# A minibinder against a Gillisia outer membrane barrel

A lone glycine lay between a leucine and a methionine on one strand of the site, leaving its backbone open on an otherwise largely hydrophobic surface. It belonged to the target, an outer membrane protein with a beta-barrel domain from Gillisia. All structures and binding effects described here were computed, and none was measured.

Target sequence: MTLIFFISAGADIRNAVYKGTVNGRGFDGVFRFGARKEKIQVDLFYEIFKIIEYKSFGITLNYVLMPDKKLTPLLGIELGMIQRPKHLYPSLAALGELDYHFGPFFIYIKGEIKVRPDINDKIKGSVYGGLGYKFN

Starting binder, 69 residues in three helices: GLDAMADTIDLLEKIAKKTKSKLLRRVIRMYRRMMIIPLKAMYGDDNPEADALIARLEEADEEEEEEEA

Folding the sequences together gives this model.
Amino acid sequence: MTLIFFISAGADIRNAVYKGTVNGRGFDGVFRFGARKEKIQVDLFYEIFKIIEYKSFGITLNYVLMPDKKLTPLLGIELGMIQRPKHLYPSLAALGELDYHFGPFFIYIKGEIKVRPDINDKIKGSVYGGLGYKFN
Amino acid sequence: GLDAMADTIDLLEKIAKKTKSKLLRRVIRMYRRMMIIPLKAMYGDDNPEADALIARLEEADEEEEEEEA
């Protein structure tokens, strides 16, 4: 089975359409570099939400359902860190993703429930959408 | 903070001991190694709590290497 590397760029859709921020809806961007082999995908991620001075980075481990199909669901976990101005926090998340593949590209939607010790509620749900490019 | 990091490490150690997946154990180990660098960069001065956590992470790493040898 072929080992496929990829990069992707996306944004938190809920923050992008979130009413309440002036001159910007608080853009929350996420970038990934990863590898997929059959039913396993591992990636490194880097997320920036500049308005709240939030950065997050870490590792995602995904199980790829139907890996050879055009529409590919994934389920996974994330082990990460959150960097705020003066503190580091751990972060853990559960993930669900749908990829649609076309040529060397894919578009994706990813839902996530993240434990965020840097906020009072401790848990935050997010939905990301983006575009990826596969190298092979 | 550092309290949350210690709690998270406790949880991940329990998961790593119970799981049958070698891949998950490797990912947890990578995560522990990733914590060390930002901790040193953020708290690199005389922070005894951060120093203790870093030492704990390095000790756990050495124990796993010995078990896999």

At the start, binder helix 1 lay against target L88, Y89 and P90. Helix 2 crossed the strands from target I40 and L61, past G80, to L88. Each mutant was made from the best design so far, called the template, and compared with it. Changes always refer to binder residues.

## The patch around target M81 and P90

The first mutant combined I28L and M35F in helix 2, where I28 had grazed target L79 and M35 had rested on target M81. The predicted consequence for complex formation was a loss. The mutant could not be placed reliably on the target, so no new contacts could be read. A rigid ring may have fitted less well than the flexible methionine, but neither change was tested alone.

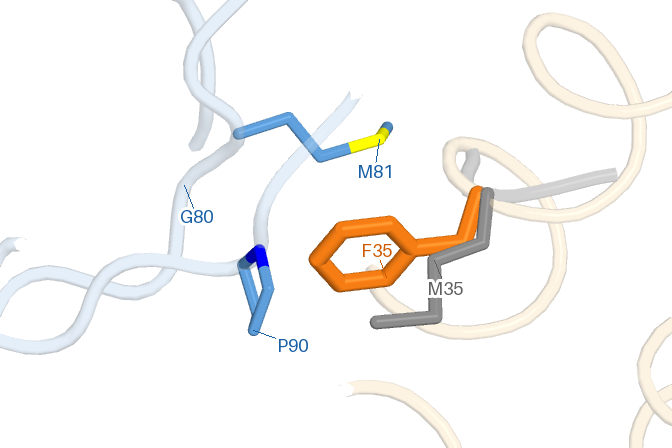
M35F overlaid on the template's pose, with the old side chain in gray, the new one in orange and target G80, M81 and P90 in blue. Throughout, dashed lines are the polar contacts of just the one model drawn; only those that persist from model to model count as bonds in the text.

T8I and P38F replaced a helix 1 threonine that touched target P90 and a helix 2 proline nestled among target F57, M81 and L88. With these changes, predicted binding weakened sharply. No dependable pose emerged. The space around the compact proline was possibly too small for phenylalanine, although losing the threonine hydroxyl could also have mattered.

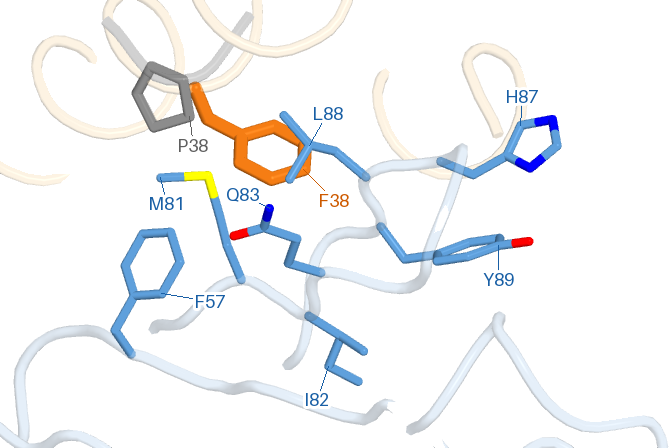
P38F overlaid on the template's pose, near target F57, M81 and L88.

M5Y changed a helix 1 methionine that lay along target L88, Y89 and P90. The sequence containing M5Y was predicted to bind far more tightly and became the template. The tyrosine sat against target M81 and P90 and formed a hydrogen bond to the backbone of target L88. A ring with a polar tip probably suited this spot because it could cover nonpolar side chains while pairing with exposed backbone. Helix 2 also adjusted: binder L24 reached target L61, and binder Y31 gained target L92 and a backbone hydrogen bond at target S91, while binder M35 left target M81.

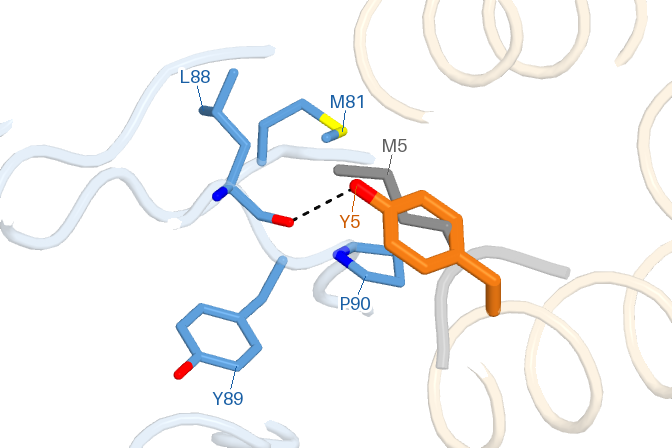
M5Y with target M81, L88, Y89 and P90.

## The strands beneath helix 2

Y31W and P38W put tryptophans in helix 2. Y31 had covered target L79, G80 and L92 and bonded to the backbone of target G80 and S91, while P38 had touched target M81 and L88. The computed effect on complex formation was a large loss. The complex was too uncertain to show contacts. Tryptophan lacks the tyrosine hydroxyl and is much larger than proline, so either change could have spoiled the fit.

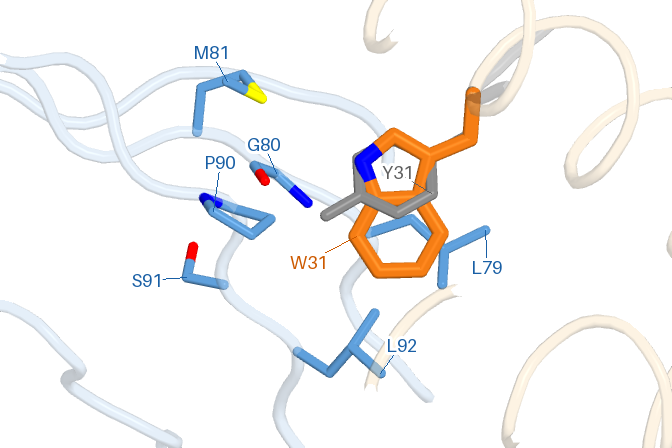
Y31W overlaid on the template's pose, near target L79, G80, S91 and L92.

L12M, V27I and M30Q came together. L12 in helix 1 had only brushed target L79, V27 had touched target I59 and L79, and M30 had leaned on target I59. With these changes, predicted binding held about steady, and the template was kept. M12 reached target L79 and L92, and I27 met target V42, I59 and L61, but Q30 scarcely reached target I59. Added hydrophobic packing may have offset what the polar glutamine gave up.

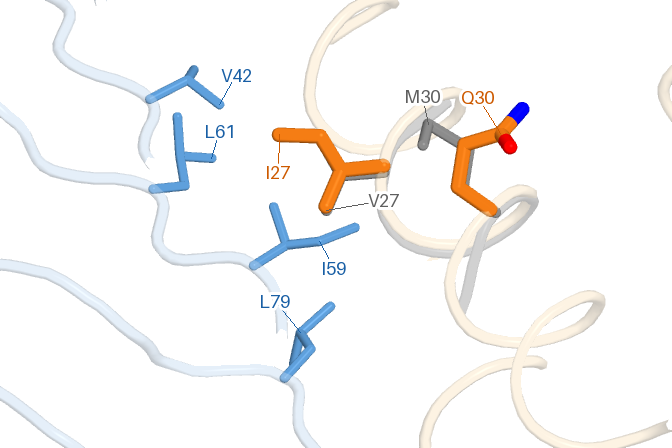
V27I and M30Q with target V42, I59, L61 and L79.

## The edge at target H87 and L88

Y5M and M42R removed the tyrosine held by target M81, P90 and the L88 backbone, along with a helix 2 methionine lying on target H87 and L88. The sequence containing both was predicted to bind far more loosely. R42 bonded to the backbone of target R84, P85 and K86, and M5 spread over target M81, L88, Y89 and P90 without a hydrogen bond. Since M5Y alone had helped so much, its reversal was the likely cause, and the arginine's new bonds evidently did not compensate.

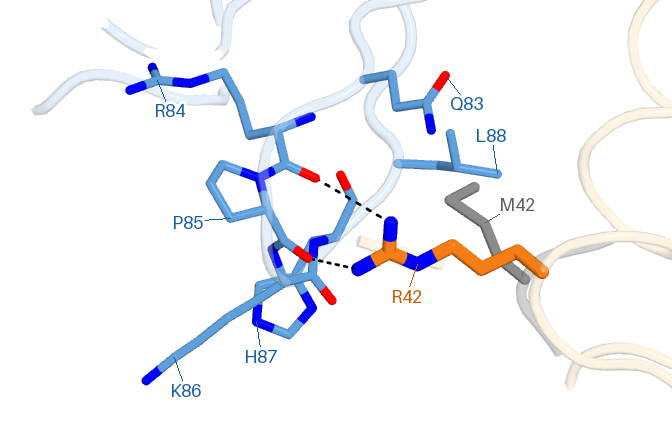
M42R with target R84, P85, K86, H87 and L88, the template overlaid on the mutant's pose.

M42Q alone replaced the same methionine on target H87 and L88. It made essentially no difference to modelled complex formation and was not kept. The glutamine retained both contacts and added a hydrogen bond to the backbone of target L88. That bond perhaps only repaid the cost of taking an amide out of water.

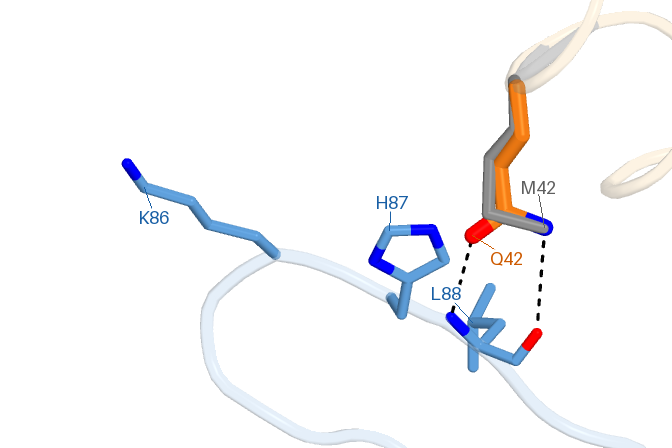
M42Q with target K86, H87 and L88.

The next mutant joined G1S and L12V to M42Q. The N-terminal G1 had grazed target H87, L12 had grazed target L79, and M42 had rested on target H87 and L88. With this set, predicted binding improved, and all three changes entered the template. Q42 again bonded to the backbone of target L88, while S1 and V12 only skimmed target H87 and L92, respectively. As M42Q alone had been neutral, the gain presumably needed at least one of its companions, but the contacts did not explain it.

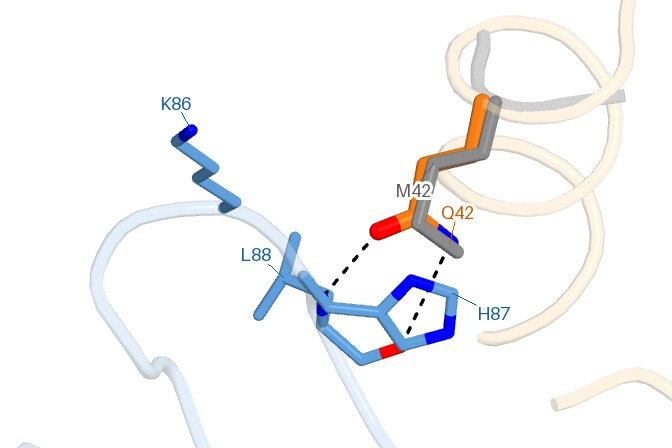
M42Q beside target K86, H87 and L88.

## Across the face, from target L61 to P90

V27I, Y31S and Q42I spanned helix 2. V27 had touched target I59, Y31 had been seated over target L79, G80 and L92, and Q42 had bonded to the backbone of target L88. This sequence was predicted to bind much more loosely. It had no trustworthy pose. Serine was probably too short to replace the ring over the glycine, and an isoleucine side chain cannot form hydrogen bonds, but the effects could not be separated.

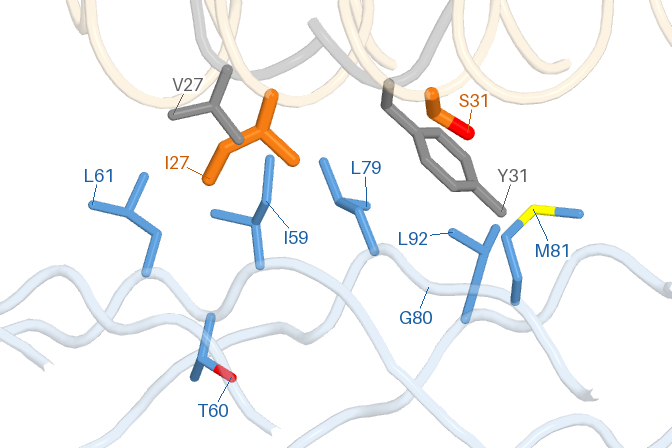
Y31S and V27I overlaid on the template's pose, near target I59, L61, L79, G80 and L92.

Y5M was combined with D51N in helix 3 and A69Q at the C-terminus. Of the old residues, only Y5 had engaged the target, at M81, P90 and the L88 backbone. The predicted result for complex formation was a large loss. M5 again packed without a hydrogen bond, and helix 1 lost contacts with target P117 and L92. N51 and Q69 made no lasting contact, which pointed once more to the missing tyrosine.

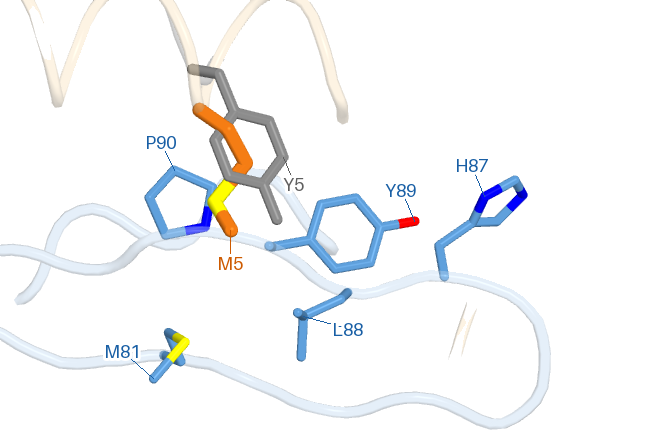
Y5M with target M81, L88, Y89 and P90.

S1L, L24F and I28F enlarged three side chains. S1 and I28 had lightly touched target H87 and L79, respectively, and L24 had rested on target L61. With these changes, modelled binding weakened greatly. L1 met target H87 and Y89, F24 met target I40 and L61, and F28 met target L61, I77 and L79. Binder L23, however, lost target I40 and L61. The rings may have displaced it and disturbed the seating of helix 2.

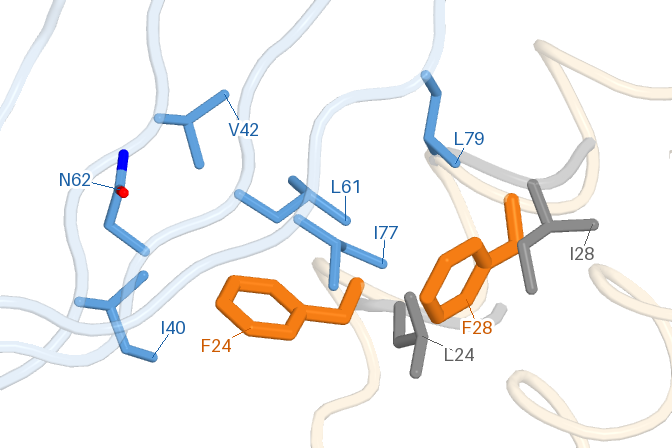
L24F and I28F with target I40, L61, I77 and L79.

V27A and P38A placed alanines in helix 2, where V27 had touched target I59 and P38 had touched target L88. The sequence containing them was predicted to bind more tightly and became the template. A27 now met target L61, and A38 kept target L88. Binder L23 gained target V42, and binder Q42 traded packing against target H87 for a hydrogen bond to it. Small side chains may have let the helix settle closer, and replacing proline may have regularized its backbone, though neither change was isolated.

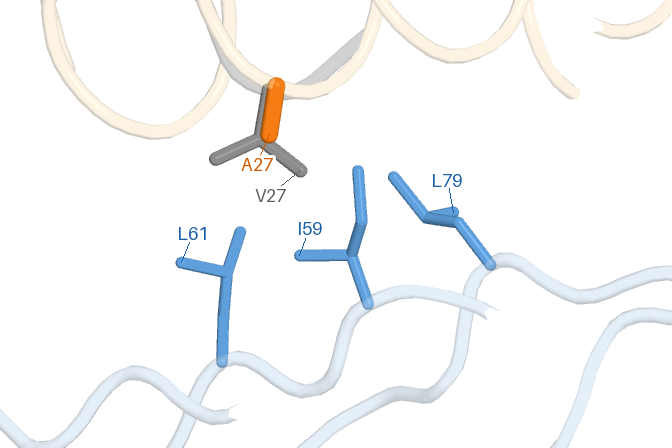
V27A with target I59, L61 and L79.

## The binder's outer surface and the contact over target G80

K14R, R33L and D61N altered one residue in each helix, none of which had been in steady contact with the target. Computed complex formation showed no real difference, and the template stayed. The new side chains also remained off the interface, which probably explained why even changes in charge mattered little.

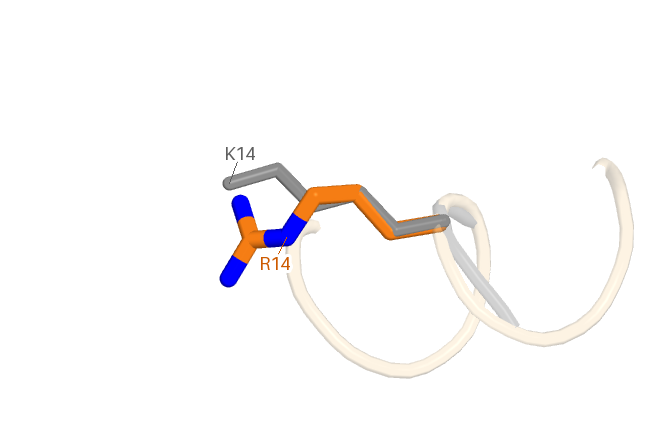
K14R, with no target residue near enough to draw.

Y31H changed the tyrosine that covered target L79, G80 and L92 and bonded to the backbone of target G80 and S91. With Y31H, predicted binding stayed about level, and the change was not carried forward. Histidine kept target L79 and G80, including the G80 hydrogen bond, but lost target S91 and L92. Binder M34 gained target G58 and M81. A flat ring able to bond to the glycine's backbone therefore seemed sufficient, perhaps helped by the methionine's extra packing.

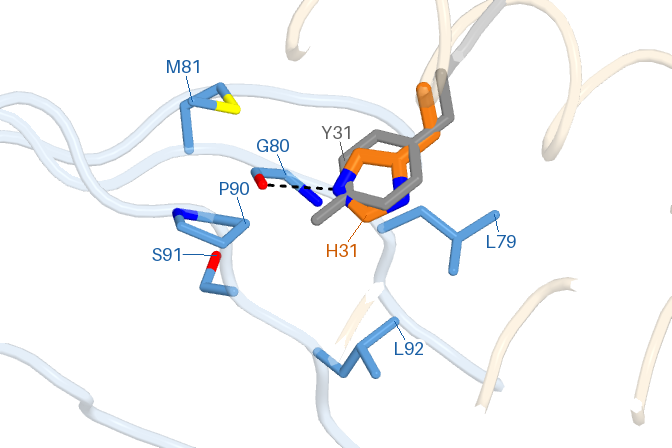
Y31H with target L79, G80, S91 and L92.

## The strand from target H87 to L92

T8V and Q42V replaced polar residues with valine. T8 had lain on target P90 and L92, while Q42 had packed against target L88 and bonded to its backbone and to target H87. The sequence containing both valines was predicted to bind more loosely. V8 kept the threonine's partners, but V42 made no hydrogen bonds and hardly reached target L88, and binder A4 lost target P90. Lost reach at position 42 was a plausible cause, although T8V could have contributed.

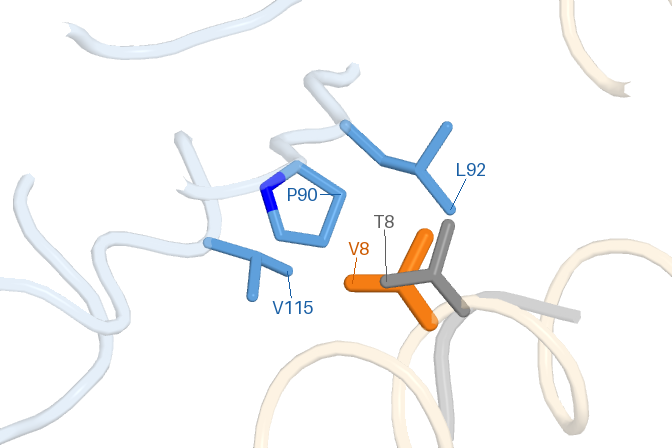
T8V with target P90, L92 and V115.

A38L and Q42D changed the alanine on target L88 and, a turn later, the glutamine bonded to target H87 and L88. The expected consequence for complex formation was a large loss. L38 touched target M81 and L88, while D42 bonded to target H87 but left target L88. Binder M30 also lost target I59. The short, charged aspartate may have suited the target's leucine poorly, or the added bulk at position 38 may have shifted the helix.

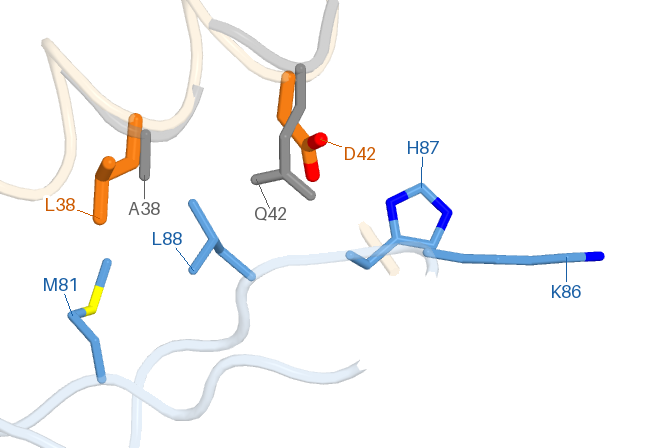
Q42D and A38L with target M81, K86, H87 and L88.

## The periphery of the interface

D3E in helix 1 and E67A in helix 3 changed acidic residues that had made no lasting target contact. With this pair, predicted binding held steady, and the template was retained. Neither new residue engaged the target, so the interface presumably felt little of either change.

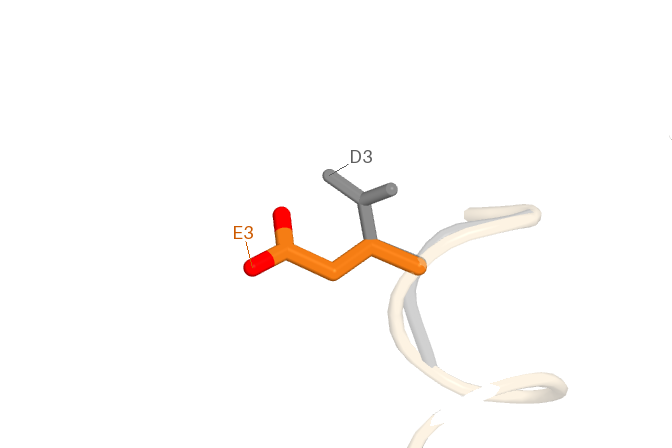
D3E, with no target residue within drawing distance.

K14R in helix 1 was paired with D46T in the loop after helix 2, where neither old residue had touched the target consistently. The sequence containing them was predicted to bind about as tightly as the template and was not adopted. Both positions stayed out of contact. Binder Q42 lost its hydrogen bond to target H87, which suggested that this bond contributed little.

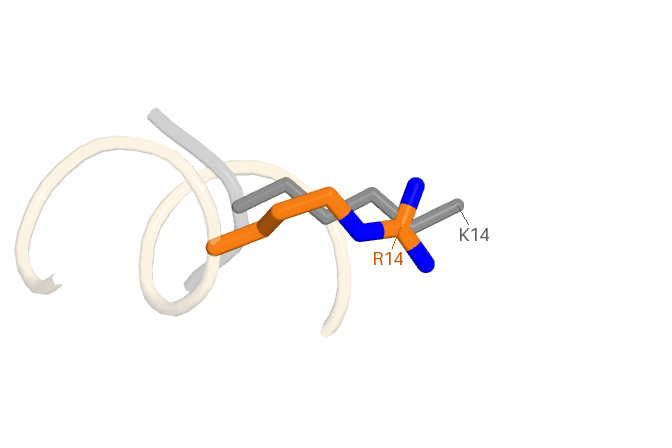
K14R, shown with no target residue nearby.

## The whole interface

The best design was the template established by V27A and P38A, which also carried G1S, M5Y, L12V and M42Q. It was predicted to bind far better than the starting binder, with a confidently modelled interface.

Final binder: SLDAYADTIDLVEKIAKKTKSKLLRRAIRMYRRMMIIALKAQYGDDNPEADALIARLEEADEEEEEEEA

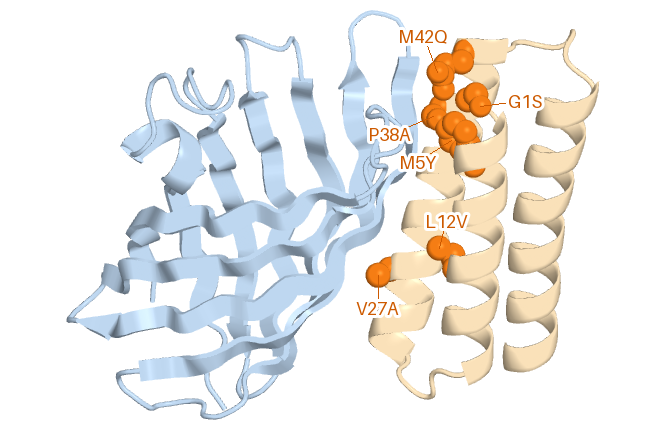
The final complex, with the target in pale blue, the binder in pale orange and side chains that differ from the start as orange spheres.

The predictions favored a hydrophobic face anchored by rings that hydrogen bond to the target's backbone. The clearest preference was tyrosine at binder position 5, against target M81, P90 and the L88 backbone. At binder position 31, either tyrosine or histidine served over target G80. Binder position 42 suited a long, uncharged side chain that reached target L88, with glutamine and methionine about equal. Around these, binder A4, T8 and L11 covered target P90 and L92, while binder L23, L24, M30 and M34 covered target V42, L61, I59 and F57. Alanines at binder positions 27 and 38 were favored as a pair.

The predictions argued against giving up binder Y5. They also disfavored mutants with bulky residues at binder position 38, phenylalanines at 24 and 28, serine or tryptophan at 31, or beta-branched or acidic residues at 42, although each of these was seen only alongside other changes. Changes confined to positions off the interface made little predicted difference.